The binder covers a stretch of strands and loops, together with one face of a neighboring helix, on the thioredoxin domain of methylamine utilization protein MauD from Methylorubrum extorquens. This surface mixes hydrophobic side chains with polar and charged ones.

Target sequence: PDVGDAAPTFDLPDHSGAMVRIGGPSALKRPTLLMFTAPTCPVCDKLFPLIKSIARAEKFSVVMISDGQPDEHQRFLAKHELGDIRYVVSAEVGMAFQVGKIPYGVLLDPEGVIRAKGLTNTREHLESLLEADKS

The binder is an antibody Fv, numbered sequentially along each chain, and starts as: VH: QVQLVQSGAEVKKPGASVKVSCKASGYTSNDFVIHWVRQAPGQGLEWMGRINTKLNITKYAPRLQDRVTMTRDTSTSTVYMELSSLRSEDTAVYYCARYIPKGLDYWGQGTTVTVSS VL: DVVMTQSPLSLPVTLGQPASISCKSSQSLLDDDGNYLLNWFQQRPGQSPRRLIYWASKQDSGVPDRFSGSGSGTDFTLKISRVEAEDVGVYYCMQNRASSPTFGQGTRLEIK

The predicted pose of the binder on its target:
Amino acid sequence: PDVGDAAPTFDLPDHSGAMVRIGGPSALKRPTLLMFTAPTCPVCDKLFPLIKSIARAEKFSVVMISDGQPDEHQRFLAKHELGDIRYVVSAEVGMAFQVGKIPYGVLLDPEGVIRAKGLTNTREHLESLLEADKS
Amino acid sequence: QVQLVQSGAEVKKPGASVKVSCKASGYTSNDFVIHWVRQAPGQGLEWMGRINTKLNITKYAPRLQDRVTMTRDTSTSTVYMELSSLRSEDTAVYYCARYIPKGLDYWGQGTTVTVSS
Amino acid sequence: DVVMTQSPLSLPVTLGQPASISCKSSQSLLDDDGNYLLNWFQQRPGQSPRRLIYWASKQDSGVPDRFSGSGSGTDFTLKISRVEAEDVGVYYCMQNRASSPTFGQGTRLEIK
Repeated sequence: PDVGDAAPTFDLPDHSGAMVRIGGPSALKRPTLLMFTAPTCPVCDKLFPLIKSIARAEKFSVVMISDGQPDEHQRFLAKHELGDIRYVVSAEVGMAFQVGKIPYGVLLDPEGVIRAKGLTNTREHLESLLEADKS
Repeated sequence: QVQLVQSGAEVKKPGASVKVSCKASGYTSNDFVIHWVRQAPGQGLEWMGRINTKLNITKYAPRLQDRVTMTRDTSTSTVYMELSSLRSEDTAVYYCARYIPKGLDYWGQGTTVTVSS
Repeated sequence: DVVMTQSPLSLPVTLGQPASISCKSSQSLLDDDGNYLLNWFQQRPGQSPRRLIYWASKQDSGVPDRFSGSGSGTDFTLKISRVEAEDVGVYYCMQNRASSPTFGQGTRLEIK
């Protein structure tokens, strides 16, 4: 899907067992950042504290969509506190968004429409992607 | 029908460790999340942590994270909570409870742990 | 952490009279699906907690109709329309909206 399209929808359990809905209207009426990552990705590791900080300041929801082995997820989550970030393990979501490389961000507006997407290899890439919500 | 059956009461001395088991029946051990909650005598409920048995992912309360370990045995549908470096204030009833998106729906019968010298 | 504040902490009630327990959260408990992620539990003397209400207002299975939950955002209420002797115990609210659930302090219901 492209910018301006409605995002594909999913209902999946997160790391805590709570259900996360990806796509569709947000009852919280705020934007959602989808971050496609892997627990062993060094760039993802460096970006995570920034994602957390910006999400709190800008008051949007973050869903991390990851893939990997249980021990890899355990090590990543031992290093990083999620706070309110939801962490979902699913390859299917990445395929539906046609994500070929990571880290990759997709910004959804409160109605579940894609406002921006792209690789987020740097702080500047991530910040640029998030500026789309402000215009 | 879901049941959570916990191991029996324990009496420990300060500095020791305790390991409480919680055996689940009525569903597979790989498809659920177990929370641990304790209650000191005459006090309220204190969340200790959780284990997602499918992903083998844990989260611990910050006050306890240096002393608590939660593990699973999928072959027996059992989770364990181990608390080390016990203190008298750890005297409590320890509960396991099943988490689903609607919250904590089934609770074990509780395990009394008494820490005294 | 989301702070859950219950009031009153002690609730003496005459048999057959209504009871009302308040629970306030430091943050909204609304999720993206439109549910308020709040449970109410009853703990009778010597027993494990038993869930009464989930999603702020939905009765759990086997819970008497006299128990009802309401509220939205950060303000929630458990009501017992007519208190019976078997209702003696401590009542807790719990949020499961945040990554770590937290409980209210408990409200002790007694028959006076």

All structures and binding effects here are predictions, and experiments might show otherwise.

At the start, VH lies against the target's His15 to Met19, its Val89, and its helix at His73, Gln74 and Leu77. VL meets target Arg21 and Ser26 to Leu28.

## Trial 1: VH 57 and 99

Changing VH isoleucine 57 to leucine and VH tyrosine 99 to aspartate is predicted to destabilize the complex. The isoleucine rests on target His73 and Leu77, and the tyrosine covers target Gly17 and Ala18. The variant cannot be placed reliably. Trading a ring for a small acid may cost packing, but neither edit is isolated.

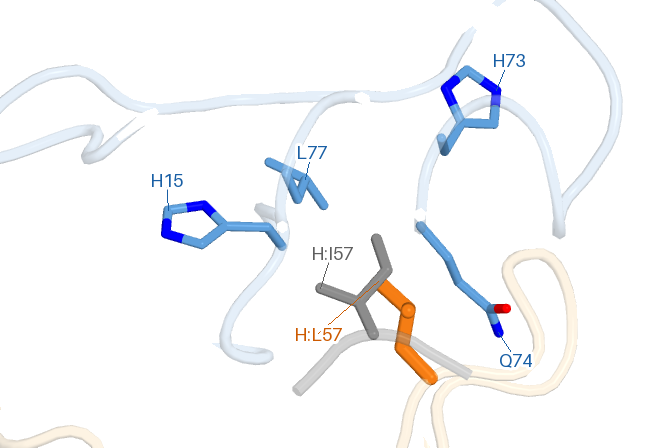
VH isoleucine 57 to leucine, with the old side chain gray, the new one orange, and target His15, His73, Gln74 and Leu77 blue. Dashes in these pictures mark polar contacts in a single prediction; the text goes by what most predictions agree on, which may be fewer bonds.

## Trial 2: VH 57

With VH isoleucine 57 to valine, predicted affinity rises sharply, and the variant becomes the running best. Valine, one carbon smaller, keeps target Leu77 and gives up His73. VH Leu55 gains contact with target His15 and a backbone hydrogen bond to target Gln74, which VH Asn56 now also touches. VH Leu55 leaves target Val89, and VH Thr58 loses its bond to Gln74. The smaller side chain may let the loop settle better against the helix.

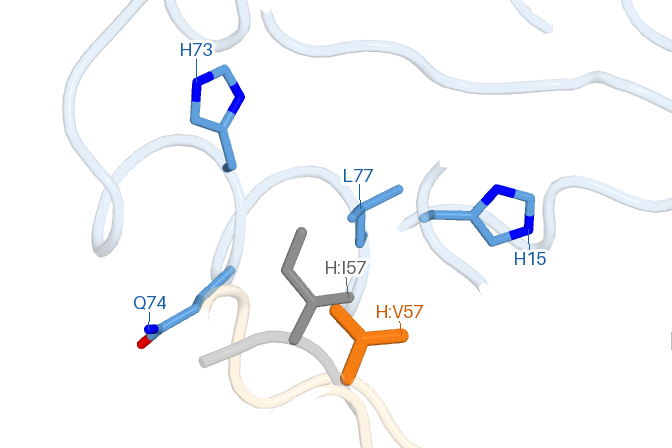
VH isoleucine 57 to valine, beside target His15, His73, Gln74 and Leu77.

## Trial 3: VL 59 and 99

The pairing of VL glutamine 59 to arginine and VL serine 99 to threonine comes out far behind in the prediction. Neither original residue holds a steady contact with the target, and the variant's placement is uncertain, so contacts do not explain the loss.

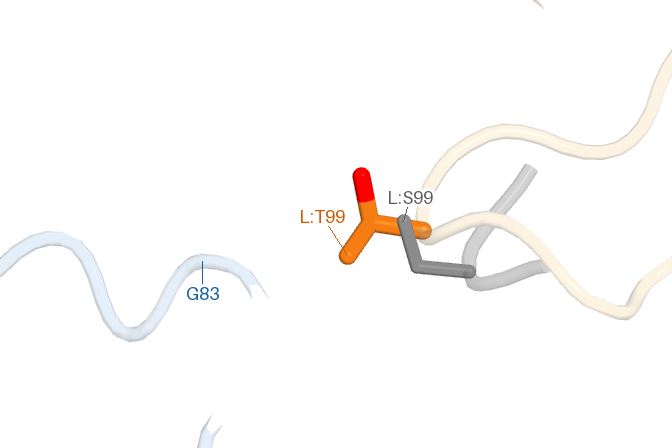
VL serine 99 to threonine, near target Gly83.

## Trial 4: VH 50

Predicted binding is weaker with VH arginine 50 to leucine. Both side chains lie against target Ser16, but the contacts that VH Leu55 and Asn56 gain in trial 2 disappear, and VL Arg97 approaches the like charge of target Arg86. These shifts seem to outweigh a new salt bridge from VH Lys59 to target Glu81 and the return of VH Leu55 to target Val89.

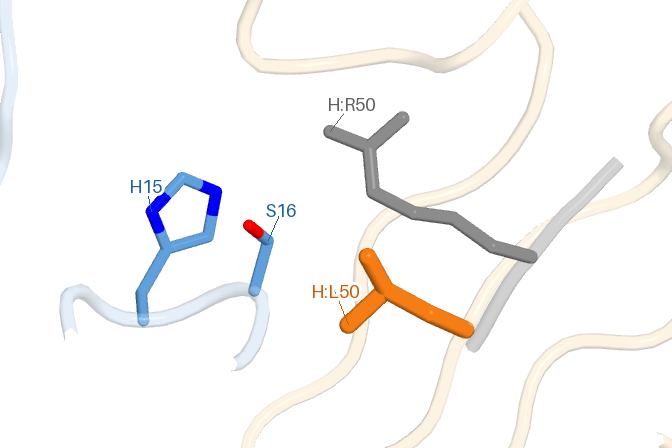
VH arginine 50 to leucine, beside target His15 and Ser16.

## Trial 5: VL 34

Changing VL glycine 34 to asparagine makes predicted affinity fall steeply. The glycine only grazes target Ala27, and no dependable pose emerges for the variant. This loop may need glycine's small size or backbone freedom.

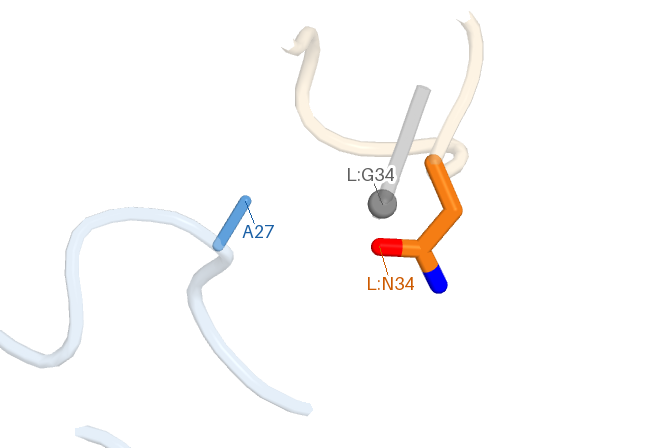
VL glycine 34 to asparagine, near target Ala27.

## Trial 6: VL 97

VL arginine 97 to glutamate is predicted to destabilize the complex severely. The arginine sits near target Arg30, so reversing its charge might seem to relieve a repulsion. That contact does not explain the result, and the glutamate's position is unresolved.

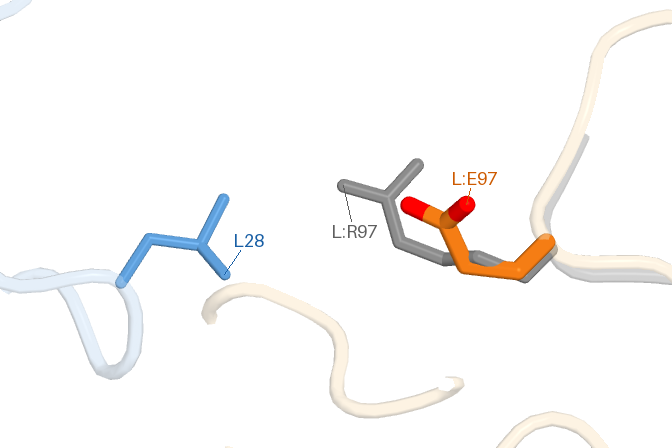
VL arginine 97 to glutamate, overlaid on the earlier design's pose near target Leu28.

## Trial 7: VH 52 and 99

Together, VH asparagine 52 to leucine and VH tyrosine 99 to tryptophan make predicted binding much weaker. The asparagine hydrogen-bonds to the backbone of target His15, which a leucine side chain cannot do, and tryptophan may crowd target Gly17 and Ala18. The variant has no trustworthy pose, and either edit could be responsible.

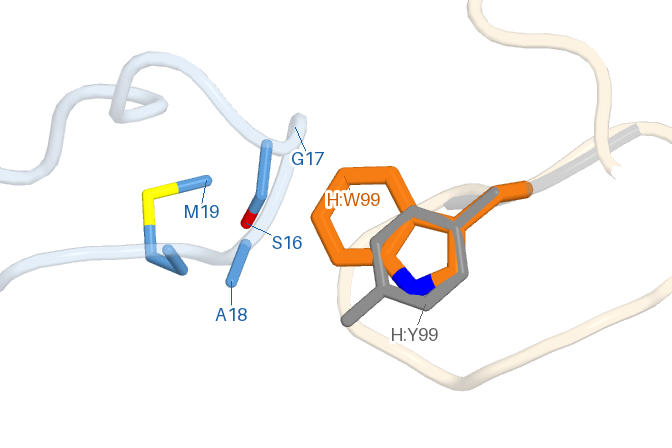
VH tyrosine 99 to tryptophan, overlaid on the earlier design's pose beside target Ser16 to Met19.

## Trial 8: VH 52

On its own, VH asparagine 52 to leucine comes out far behind in the prediction. The tryptophan is therefore unnecessary for a large loss. The new contacts are uncertain, but removing the hydrogen bond to target His15 is the likely cost.

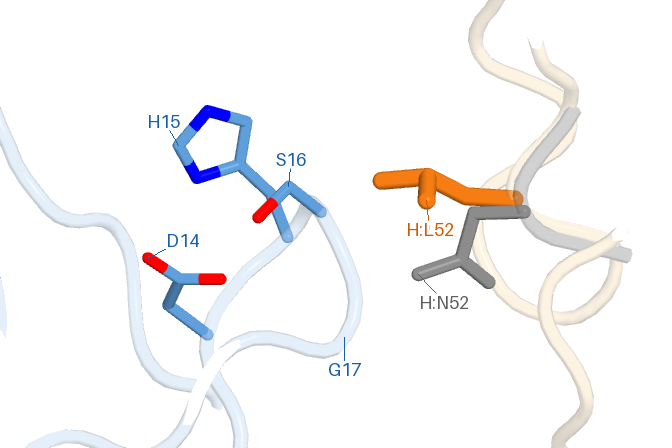
VH asparagine 52 to leucine, overlaid on the earlier design's pose beside target Asp14 to Gly17.

## Trial 9: VH 52

With VH asparagine 52 to tyrosine, predicted affinity falls sharply, and the binder again lacks a reliable placement. Tyrosine can form hydrogen bonds, but its hydroxyl probably reaches too far to replace the short amide at the backbone of target His15.

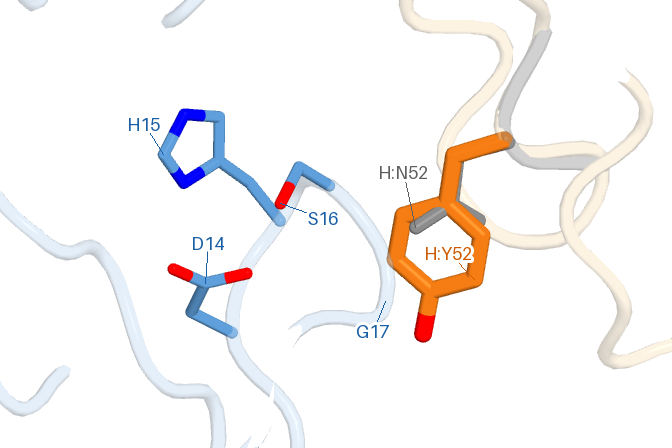
VH asparagine 52 to tyrosine, overlaid on the earlier design's pose beside target Asp14 to Gly17.

## Trial 10: VL 31

VL aspartate 31 to asparagine is predicted to stabilize the complex and is carried forward. Both residues brush target Ala27 and Leu28, and asparagine also just reaches target Arg86. VL Asp33 no longer sits close to target Asp11, so reduced repulsion around this acidic loop may contribute. VH Phe32 gains target Pro13, VH Leu55 regains target Val89, and the backbone bond to target Gln74 passes from VH Leu55 to Asn56.

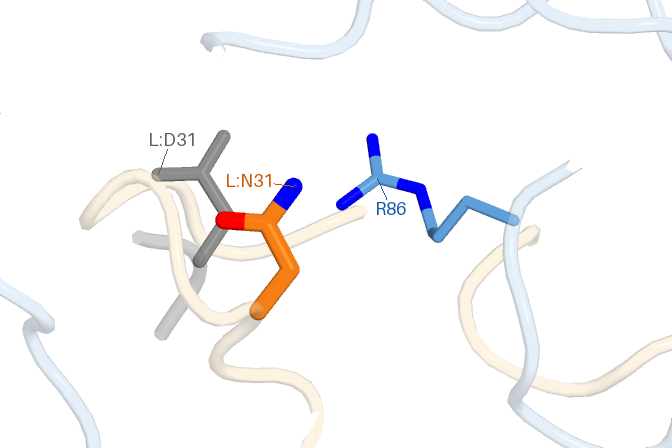
VL aspartate 31 to asparagine, near target Arg86.

## Trial 11: VL 97 and 99

Combining VL arginine 97 to tyrosine with VL serine 99 to asparagine leaves predicted binding far weaker. In the running best, the arginine now forms a salt bridge with target Asp84, whereas tyrosine finds no lasting partner. The asparagine keeps serine's light touch on target Gly83 and adds one on His15. Several VH contacts also go, including Phe32 with target Pro13. The lost salt bridge is a plausible cause, though the edits are not separated.

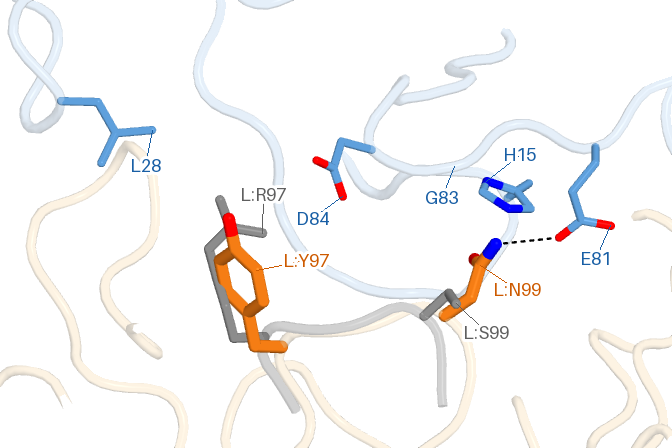
VL arginine 97 to tyrosine and serine 99 to asparagine, with target His15, Gly83 and Asp84.

## Trial 12: VH 52 and VL 32

VH asparagine 52 to serine with VL aspartate 32 to methionine comes out far behind in the prediction. The aspartate hydrogen-bonds to target Ser26, pairs backbones with Ala27 and leans on Leu28. Methionine lacks its carboxylate, and serine may be too short to reach target His15. With no firm pose, both explanations remain open.

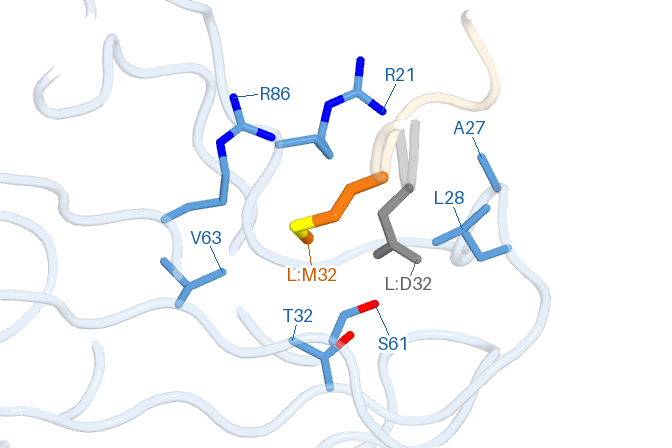
VL aspartate 32 to methionine, among target Arg21, Ala27, Leu28, Ser61 and Arg86.

## Trial 13: VH 101 and VL 34

Changing VH proline 101 to isoleucine and VL glycine 34 to phenylalanine is predicted to destabilize the complex greatly. The proline sits against target Met19 and the glycine skims target Ala27, while their replacements cannot be located with confidence. Both edits could alter loop shape, one by removing rigidity and the other by removing flexibility.

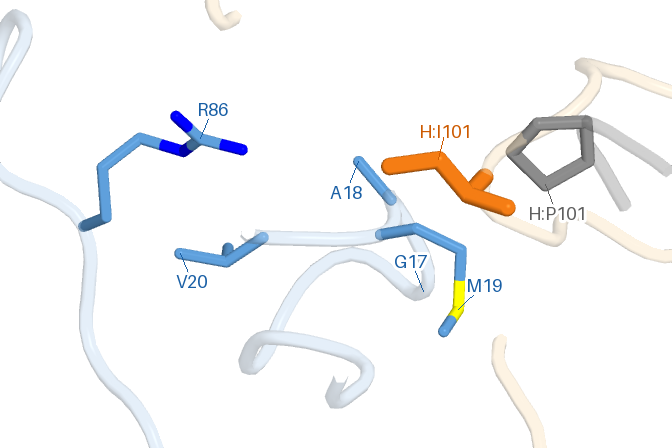
VH proline 101 to isoleucine, overlaid on the earlier design's pose near target Gly17 to Val20 and Arg86.

## Trial 14: VH 57

With VH valine 57 to methionine, predicted affinity falls a long way. Valine fits against target Gln74 and Leu77. The variant's pose is uncertain, but a longer side chain may crowd the helix, consistent with valine's advantage over isoleucine.

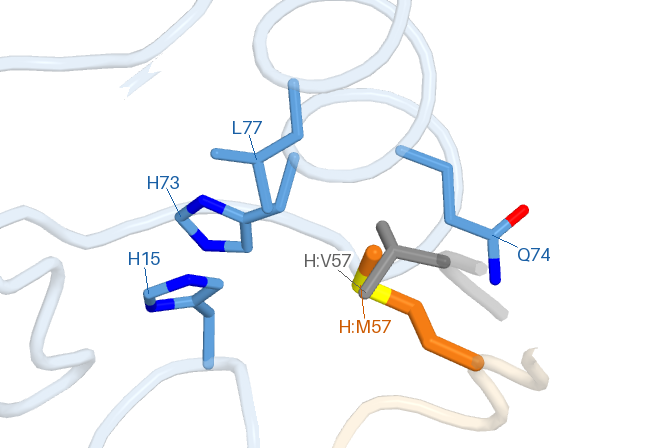
VH valine 57 to methionine, beside target His15, His73, Gln74 and Leu77.

## Trial 15: VH 57 and 100

VH valine 57 to asparagine and VH isoleucine 100 to glutamate together make predicted binding stronger, and both enter the running best. Asparagine trades valine's packing for glancing contact with target His15 and Leu77. Glutamate grazes target Gly17, where isoleucine has no steady partner. VH Lys54 takes over the backbone bond to target Gln74, VH Leu55 moves from target Val89 to Leu77, and VH Tyr99 gains target Ser16, while VH Phe32 leaves target Pro13. The benefit may lie in this rearrangement, and neither edit can take sole credit.

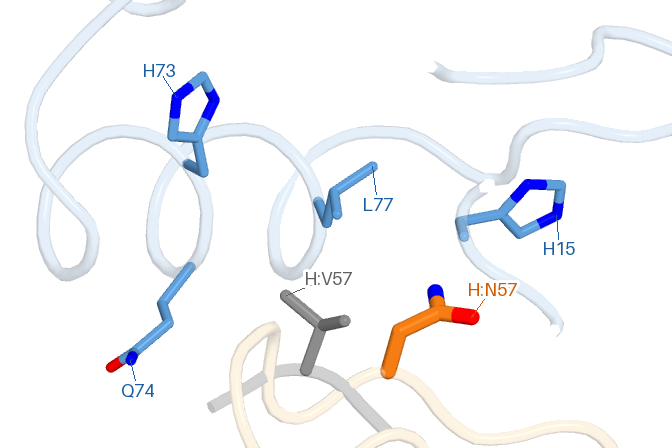
VH valine 57 to asparagine, beside target His15, His73, Gln74 and Leu77.

## Trial 16: VH 57 and 104

VH asparagine 57 to valine with VH leucine 104 to methionine comes out ahead in the prediction, and both edits are kept. Valine nestles against target His73, Gln74 and Leu77, a fuller fit than asparagine's. VH Thr58 replaces VH Lys54 in bonding to target Gln74, and VH Leu55 returns from target His73 and Leu77 to Val89. Neither residue at VH 104 steadily touches the target, though an indirect contribution remains possible.

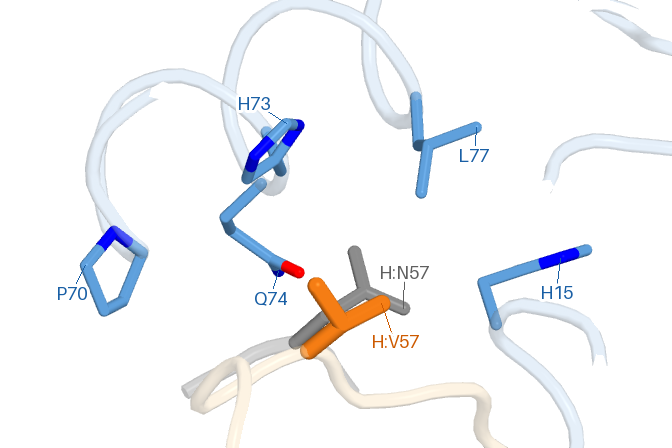
VH asparagine 57 to valine, with the old binder overlaid on the new pose beside target His73, Gln74 and Leu77.

## The final design and what the predictions favor

The design from trial 16 ranks best overall: VH: QVQLVQSGAEVKKPGASVKVSCKASGYTSNDFVIHWVRQAPGQGLEWMGRINTKLNVTKYAPRLQDRVTMTRDTSTSTVYMELSSLRSEDTAVYYCARYEPKGMDYWGQGTTVTVSS VL: DVVMTQSPLSLPVTLGQPASISCKSSQSLLNDDGNYLLNWFQQRPGQSPRRLIYWASKQDSGVPDRFSGSGSGTDFTLKISRVEAEDVGVYYCMQNRASSPTFGQGTRLEIK

It carries VH isoleucine 57 to valine, VH isoleucine 100 to glutamate, VH leucine 104 to methionine and VL aspartate 31 to asparagine. Its predicted binding is far stronger than the start's, and its interface is modelled with confidence.

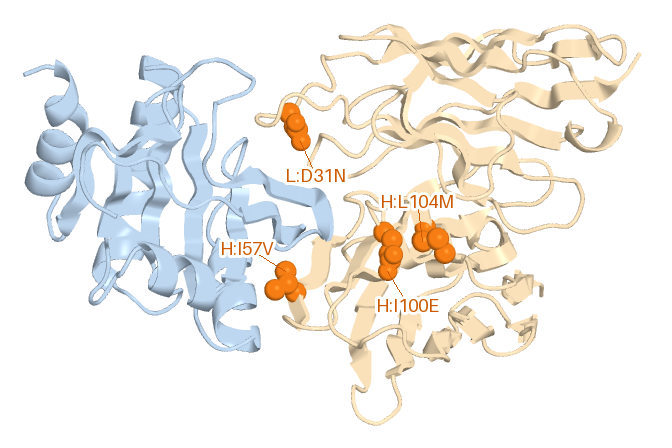
The final complex, with the target pale blue, the binder pale orange and side chains that differ from the start as orange spheres.

Against the target helix, the predictions favor a compact residue at VH 57, with valine the best supported and longer side chains best avoided. Beside it, VH Thr58 hydrogen-bonds to target Gln74, and VH Leu55 supplies hydrophobic contact with target His15 and Val89. At the backbone of target His15, they favor the short amide of VH Asn52 over leucine or tyrosine. VH Val33 and Arg50 cover target Ser16, with arginine preferred to leucine, and VH Pro101 meets target Met19.

On the VL side, the favored design sets Leu30 against target Leu28 and pairs opposite charges: VL Asp32 with target Arg30, VL Asp33 with target Arg86, and VL Arg97 with target Asp84. The predictions prefer a neutral amide at VL 31 and glycine at VL 34, and disfavor an acid at VL 97. VH Glu100 and Met104 appear only in paired edits, so their individual value is unknown.